The surface this antibody covered was a loop carrying serine, glycine and aspartate, flanked by charged helices and further loops with hydrophobic side chains. It belonged to a cation efflux protein cytoplasmic domain-containing protein from Atribacteria bacterium.

Target sequence: MGIVVSLVIFHTTYSILKVSVSTLIGEEPSEDFKAEIRKIVATTVSGDVKLHHLHSHKYGDNRELTFHIRLPADMRLEDAHRITEELEKKIKDKKNIETTIHIEPIVAKKK

Starting antibody Fv: VH: EVKLHQSGAELVNPGASVKISCKAPGYTSTFYYVEWVKQRPGHGLEWIGEIIVVVGYTNYNEKFKDKATFTADTSSNTAYMQLSSLTSDDSAVYYCAKAGFLYWGQGTTVTVSS VL: DIELTQSPSSMYASLGERVTITCKASQDIDDWFNWFQQKPGKSPKTLIYHTSILNDGVPSRFSGSGSGQDYSLIISSLEFEDMGIYYCLQHESDDYTFGGGTKLELK

Co-folded model of the target and the binder:
Amino acid sequence: MGIVVSLVIFHTTYSILKVSVSTLIGEEPSEDFKAEIRKIVATTVSGDVKLHHLHSHKYGDNRELTFHIRLPADMRLEDAHRITEELEKKIKDKKNIETTIHIEPIVAKKK
Amino acid sequence: EVKLHQSGAELVNPGASVKISCKAPGYTSTFYYVEWVKQRPGHGLEWIGEIIVVVGYTNYNEKFKDKATFTADTSSNTAYMQLSSLTSDDSAVYYCAKAGFLYWGQGTTVTVSS
Amino acid sequence: DIELTQSPSSMYASLGERVTITCKASQDIDDWFNWFQQKPGKSPKTLIYHTSILNDGVPSRFSGSGSGQDYSLIISSLEFEDMGIYYCLQHESDDYTFGGGTKLELK
């Protein structure tokens, strides 16, 4: 009796953890959705920021979006932050989705 | 639809300078990237470089580093490209573009007299 | 610099034909790739960005594909208004490069 109950508990715990990890990893959005987001970004900052690694995941009752952009390595941190804030605001306004943006540097040419 | 408006055609003497404007009406973004492109008669497109209008950050194609200078006026949403020490090789149509080339200006023809 | 080799440099095609224009990069450009159309006396018009995404107002007969170094623009059924010069662009590097162009003419 105790052995069977213990095995059921372990199986249930494993199943819950598996689902929880899957939820936290995030999901690959549709190509149509990615295209919509790329267009919003392109029109918002009016530049080529090379949006990539676009993922969505549920966070409680909300959906959250994450992606990467590339900005010049010698850009002031304040300016890079303002760009991400403008993008996050525009995506919130147009899609009602909270967004987290990861910045990657573009190394300036040395000549 | 956002349209870019460029300054009018220029006829200039060799050795002179010219300044081309590119204006985006009604745009309020914190940052504009404006791309500049050259097209000589009967030739393809060449990328000159880009500017982030709000902060004045510039990135030049090495070929044009000593030829072109980008500036901007954020209060008027206007970007400028100055071409210096003009020669006949600089006779071309010059375009501005923004939003990763999604929107293009109408072009500015520069003719360097010989 | 990343070189783009665009093929063919010119071609003739009949109305209703399927047209394919190719562009090969000298190195992997990770899908940062655009296609443009230019008609005589006009500015370039963006057809495709990020390899395969149609720009607003572009007819669905246009499509783009590719990865790595090899990219294609396809017109599924050629129309008269599609005549002009087509250019590819890579913007993976911080020095953007255009292809040499493809002139598309009516047969």

Every structure and binding effect described here came from computation, not measurement. Each variant was built on the best design so far, called the template, and compared with it. Numbering runs sequentially along each chain and follows no antibody scheme.

## Variant 1: three loops at once

For the binder carrying heavy-chain Y33L and A99H with light-chain H91W, the predicted association with the target was strongly disfavored relative to the starting design. Originally, heavy-chain Y33 and A99 made backbone hydrogen bonds with target S46, and light-chain H91 bonded to target D48 and K50. The variant could not be placed reliably on the target, so there were no new contacts to explain the loss.

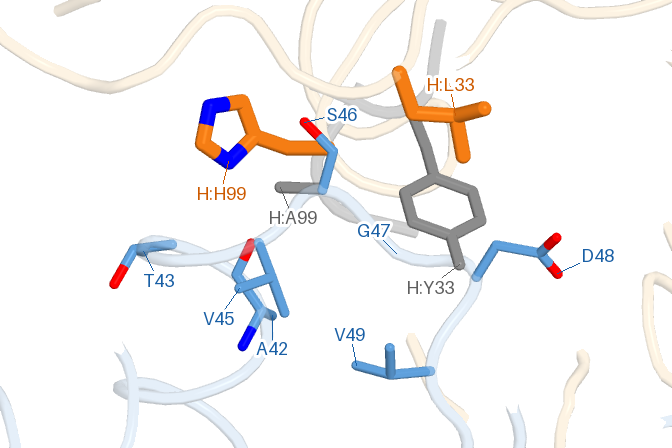
Heavy-chain Y33L and A99H near target S46, G47 and D48, with old side chains in gray, new ones in orange and target residues in blue. The close-ups each come from a single predicted structure, whose polar contacts are dashed; the text goes by what most predictions agree on, which may be fewer bonds.

## Variant 2: the heavy-chain CDRs

Against the target, heavy-chain F31Y, Y57R and G100A made for a better predicted binder. In CDR-H1, F31 had rested against target R82 and I83, whereas Y31 met target M75 and I83 and took over the backbone bond to target S46 from heavy-chain Y33. In CDR-H2, R57 turned ring packing against target D74 into a salt bridge. In CDR-H3, A100 pressed against target D48, which glycine had only grazed. The credit could not be divided, and all three substitutions entered the template.

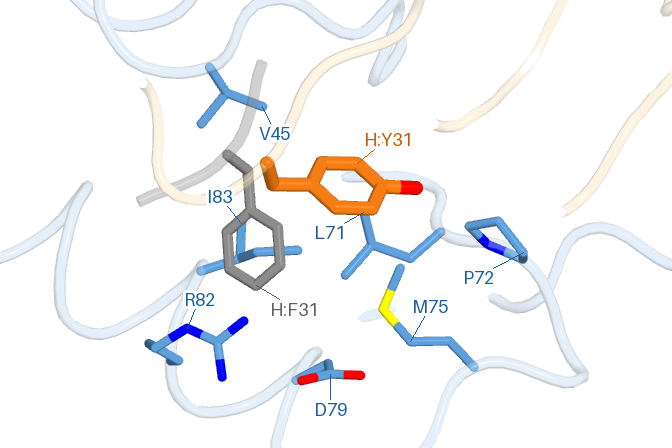
Heavy-chain F31Y among target M75, R82 and I83.

## Variant 3: CDR-H2 and CDR-L3

Here's what heavy-chain V55H and N59S with light-chain E92W did to this binder: they lowered its computed affinity. None of the original residues had a firm hold on the target. Afterward, heavy-chain H55 reached target M75, heavy-chain S59 stayed unengaged, and light-chain W92 merely brushed target K50 and R70. These contacts did not account for the decline.

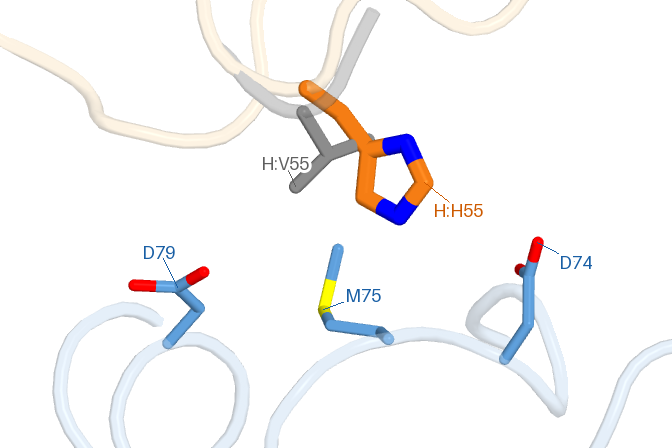
Heavy-chain V55H beside target D74, M75 and D79.

## Variant 4: an amide for a ring

Applied to this binder, light-chain H91N was predicted to be detrimental to binding. Asparagine kept this CDR-L3 position's hydrogen bonds to target D48 and K50, but light-chain Y96 lost its own bond to that aspartate. The histidine ring may have helped to organize its neighbors.

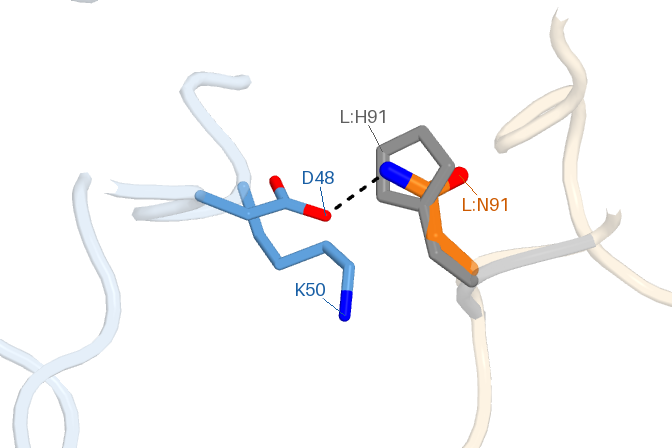
Light-chain H91N with target D48 and K50.

## Variant 5: three polar positions

With heavy-chain T30Q and N59F and light-chain D95L included, the binder was expected to underperform the template. Heavy-chain T30 had leaned on target R82 and hydrogen-bonded to target E86, while glutamine only skimmed the arginine. Light-chain L95, being uncharged, gave up a salt bridge to target K109, and heavy-chain F59 found no lasting partner. Either lost polar interaction could have contributed.

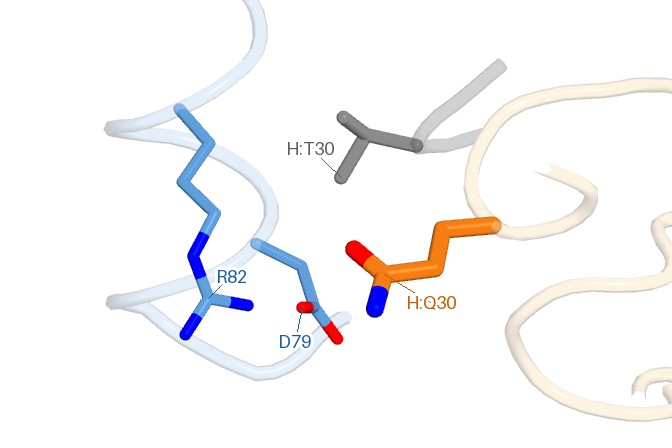
Heavy-chain T30Q near target D79 and R82, with the old binder overlaid on the new pose.

## Variant 6: glycine in CDR-L3

The modelled affinity of the light-chain D95G variant, set against the template, came out behind. The salt bridge to target K109 disappeared again, this time through a single substitution. Losing that charge pair was a plausible cause, though glycine may also have loosened the loop.

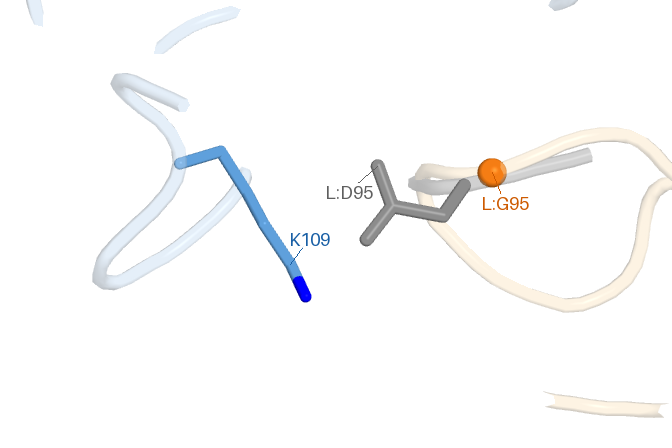
Light-chain D95G and target K109.

## Variant 7: tryptophan in CDR-L2

For the binder carrying light-chain D56W, the computed association was disfavored relative to the template. Tryptophan lay against target K39 but could not reproduce aspartate's salt bridge. Light-chain H50 and I53 also lost their packing against target R38 and A35, suggesting that the bulky ring disturbed the loop's fit along this helix.

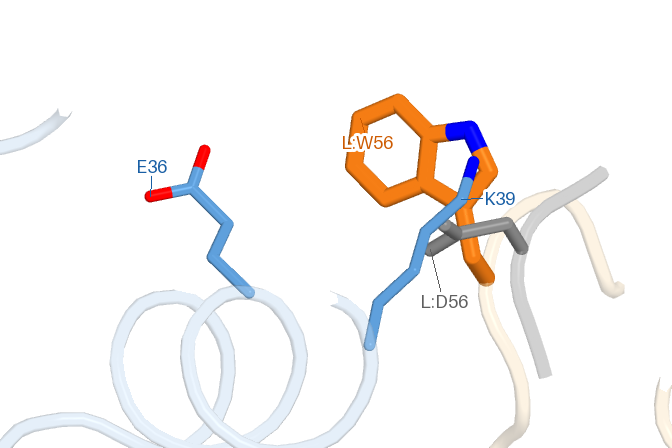
Light-chain D56W near target E36 and K39, with the old binder superimposed on the new pose.

## Variant 8: glutamine in CDR-H1

Against the target, heavy-chain Y33Q made for a better binder in the predictions. Tyrosine had simply rested on target G47. Glutamine kept that contact, restored the backbone bond with target S46, and both touched target D48 and hydrogen-bonded to its backbone. A slim, flexible amide seemed to suit this loop's exposed main chain better than a ring did. Y33Q was carried forward.

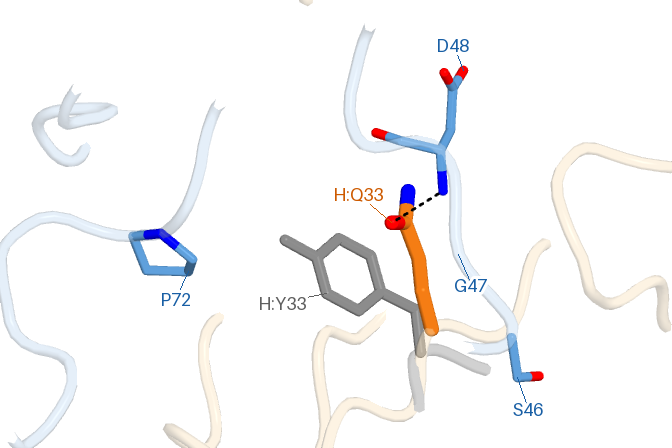
Heavy-chain Y33Q alongside target S46, G47 and D48.

## Variant 9: three larger side chains

Here's what heavy-chain T30I and A99N with light-chain D95E did to this binder: they raised its predicted affinity. Heavy-chain A99 had made only glancing contacts, but N99 hydrogen-bonded to the backbones of target A42, V45 and S46. Heavy-chain I30 sat against target D79 and R82, where threonine had met R82 and I83. Light-chain E95 let go of target K109, and neighboring light-chain D94 picked up the salt bridge.

The asparagine's bonds were an attractive explanation, but no variant isolated that substitution. All three joined the template.

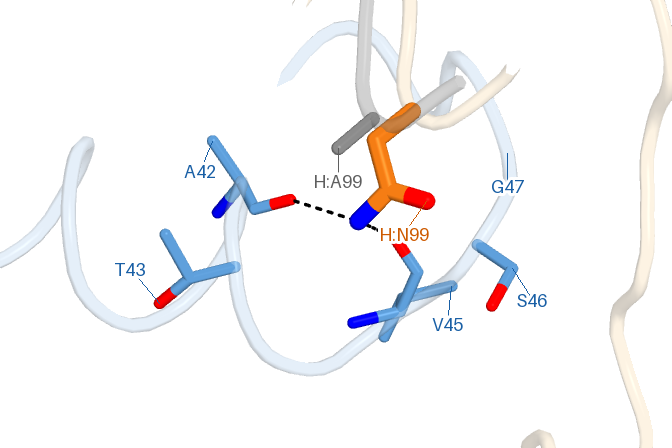
Heavy-chain A99N with target A42, V45 and S46.

## Variant 10: a threonine and two phenylalanines

Applied together, heavy-chain I52T and light-chain H50F and H91F were predicted to be detrimental to binding. Phenylalanine has none of histidine's polar ring atoms, and light-chain positions 50 and 91 lost their hydrogen bonds to target R38 and D48, respectively, despite staying in contact. Light-chain Y96 also released target D48, while heavy-chain T52 scarcely reached target P72, which isoleucine had covered. Any of these losses might have mattered.

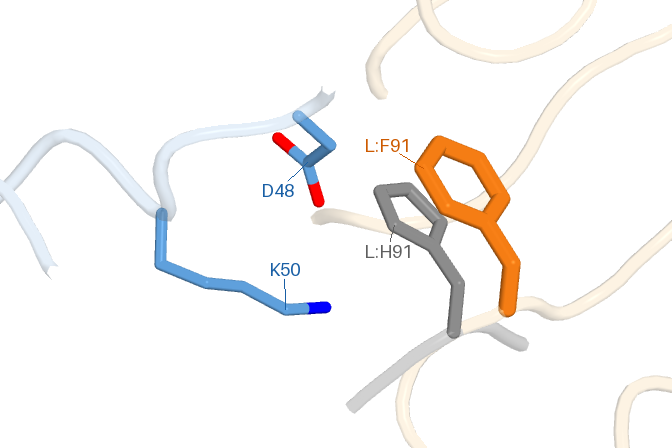
Light-chain H91F beside target D48 and K50.

## Variant 11: CDR-H1 and CDR-L3

As long as heavy-chain S29F and Y31R and light-chain D94Y were included, the binder was expected to trail the template. Heavy-chain Y31 had by now settled into a largely hydrophobic pocket that included target V45, V49, L71, P72, M75 and I83. Arginine abandoned it, perhaps because a charge was unwelcome there. Light-chain Y94 also forfeited the salt bridge to target K109, and heavy-chain position 29 remained peripheral.

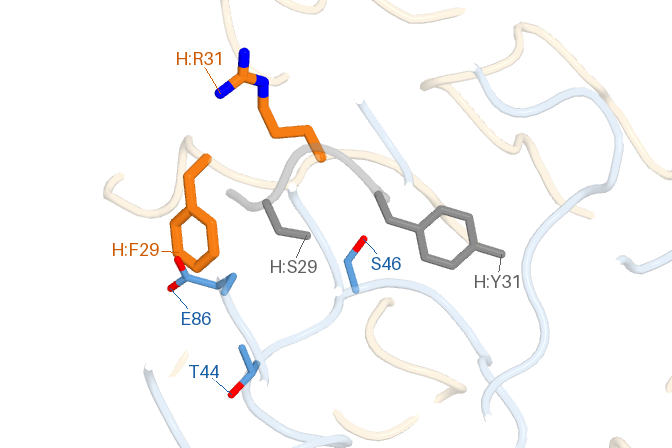
Heavy-chain Y31R and S29F near target T44, S46 and E86, with the old binder laid over the new pose.

## Variant 12: CDR-H1 and CDR-H3

The computed affinity of the heavy-chain I30M, Y32L and N99K variant came out behind the template's. K99 bonded to the backbone of target T43 but surrendered asparagine's bonds to target A42, V45 and S46, a likely source of the drop. M30 shifted along the target helix from D79 toward I83 and E86, while L32, like the tyrosine before it, hardly engaged.

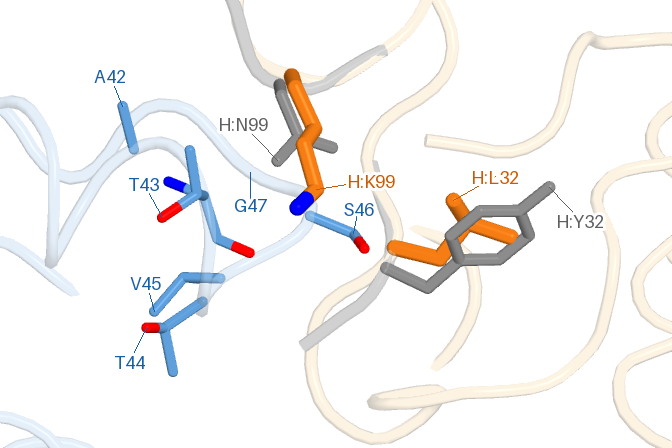
Heavy-chain N99K and Y32L along target residues A42 to G47.

## Variant 13: aspartate in CDR-L1

For the binder carrying light-chain W32D, the modelled association was disfavored relative to the template. Tryptophan had lain across target K50 and L51. Aspartate gained a salt bridge to the lysine but sat close to the negative charge of target D48, which lost its bond to light-chain Y96. Lost packing and repulsion probably outweighed the new pairing.

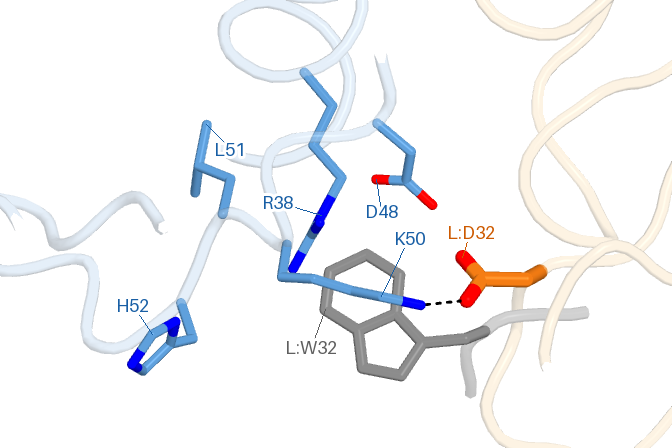
Light-chain W32D among target D48, K50 and L51.

## Variant 14: changes in size

Against the target, heavy-chain Y31H and V55F with light-chain H91A made for a much worse predicted binder. Heavy-chain H31 filled less of the pocket, missing target V49, L71, P72 and M75. Heavy-chain F55 lost valine's contact with target D74, and light-chain A91 could not hydrogen-bond to target D48. Heavy-chain Q33 and R57 each lost a bond to the target backbone as well, so the damage may have been cumulative.

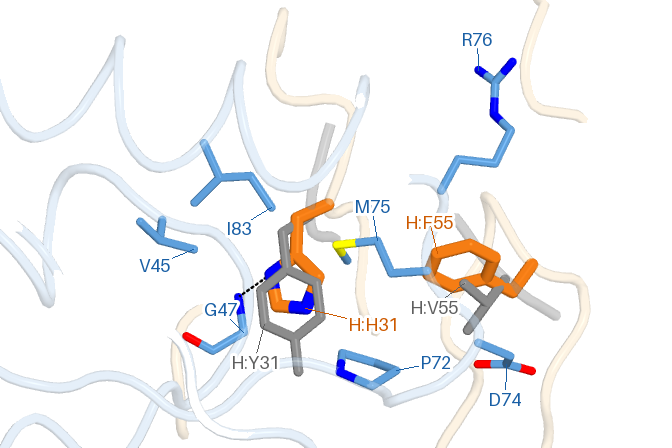
Heavy-chain Y31H and V55F with target V45, P72, M75 and I83.

## Variant 15: glutamine in CDR-L1

Here's what light-chain W32Q did to this binder: it lowered the expected affinity. Glutamine still touched target K50 but no longer L51, and light-chain D94 lost its salt bridge to target K109. Since a neutral replacement also fell short, repulsion was unlikely to be the whole story for W32D. Tryptophan's broad surface appeared to matter in itself.

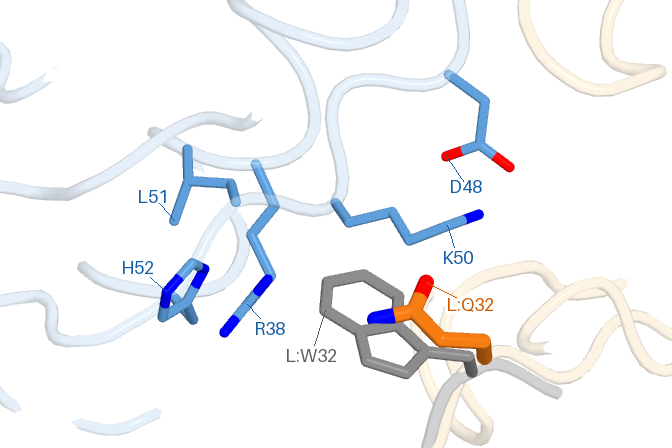
Light-chain W32Q near target K50, L51 and H52.

## Variant 16: one acid for another

Applied to this binder, light-chain E95D was predicted to be roughly neutral for binding. Aspartate regained the salt bridge to target K109 that glutamate lacked. With light-chain D94 already pairing with that lysine, a second acid may have added little. The template kept E95.

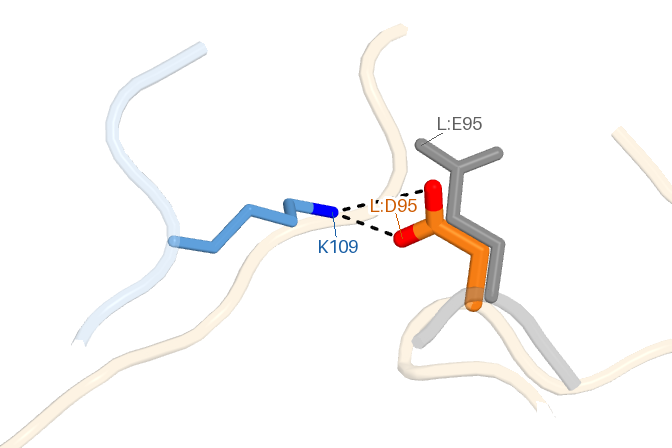
Light-chain E95D and target K109.

## Variant 17: close chemical relatives

With heavy-chain V55I and N99D and light-chain I53V included, the binder was expected to underperform the template by a wide margin. Heavy-chain D99 bonded to target S46 but not to the backbone of A42 or V45, plausibly because aspartate's side chain cannot donate hydrogen bonds to carbonyls as asparagine's can. Heavy-chain I55 lost valine's close fit against target P72, D74 and M75, and light-chain V53 fell away from target A35 and R38. Their separate costs remained unknown.

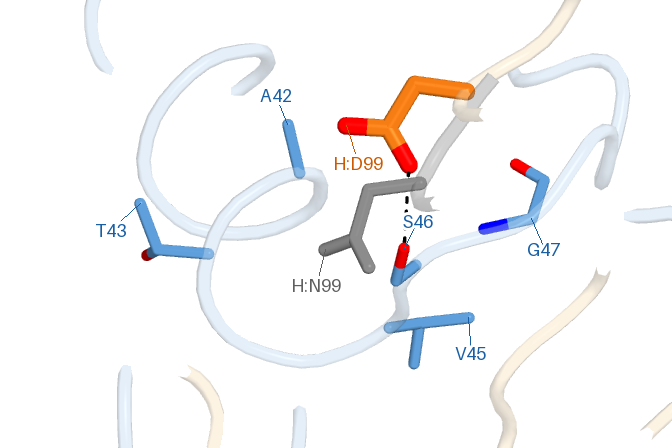
Heavy-chain N99D beside target A42, V45 and S46.

## The resulting design

The best design was variant 9, with far better predicted binding than the start. It carried heavy-chain T30I, F31Y, Y33Q, Y57R, A99N and G100A, plus light-chain D95E.

Final sequence: VH: EVKLHQSGAELVNPGASVKISCKAPGYTSIYYQVEWVKQRPGHGLEWIGEIIVVVGRTNYNEKFKDKATFTADTSSNTAYMQLSSLTSDDSAVYYCAKNAFLYWGQGTTVTVSS VL: DIELTQSPSSMYASLGERVTITCKASQDIDDWFNWFQQKPGKSPKTLIYHTSILNDGVPSRFSGSGSGQDYSLIISSLEFEDMGIYYCLQHESDEYTFGGGTKLELK

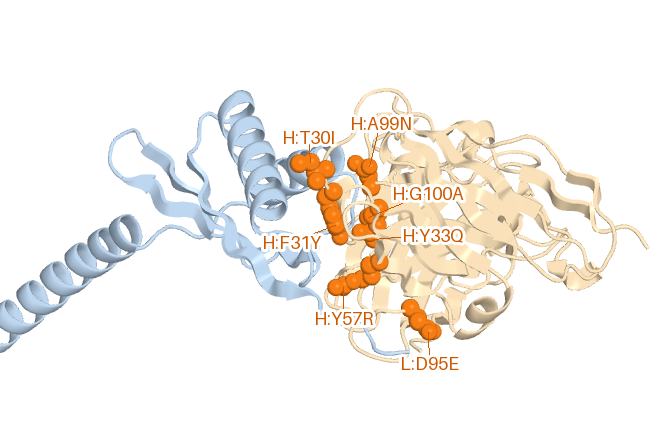
The whole final complex, with the target in pale blue, the binder in pale orange and side chains that differ from the start as orange spheres.

## What this target wants

The predictions favored a binder that hydrogen-bonded to the target's backbone between A42 and D48, with amides at heavy-chain positions 33 and 99. Beside these, they favored heavy-chain Y31 in the hydrophobic pocket, a compact valine at heavy-chain 55, and heavy-chain R57 opposite target D74. Among the gains, only Y33Q was tested alone, so the other heavy-chain preferences rested on grouped substitutions and their contacts.

On the light chain, the predictions favored the broad ring of W32 over target K50 and L51, and H91 working with Y96 to hold target D48. They also favored acids facing the outlying lysines: light-chain D56 for target K39, and an aspartate at light-chain 94 or 95 for target K109.

The changes to avoid, by the same predictions, were a charge at heavy-chain 99, a smaller or charged residue at heavy-chain 31, and replacing light-chain W32 or H91. Trading a salt bridge or hydrogen bond for hydrophobic bulk also repeatedly went with weaker computed binding, even when the new side chain still touched the target.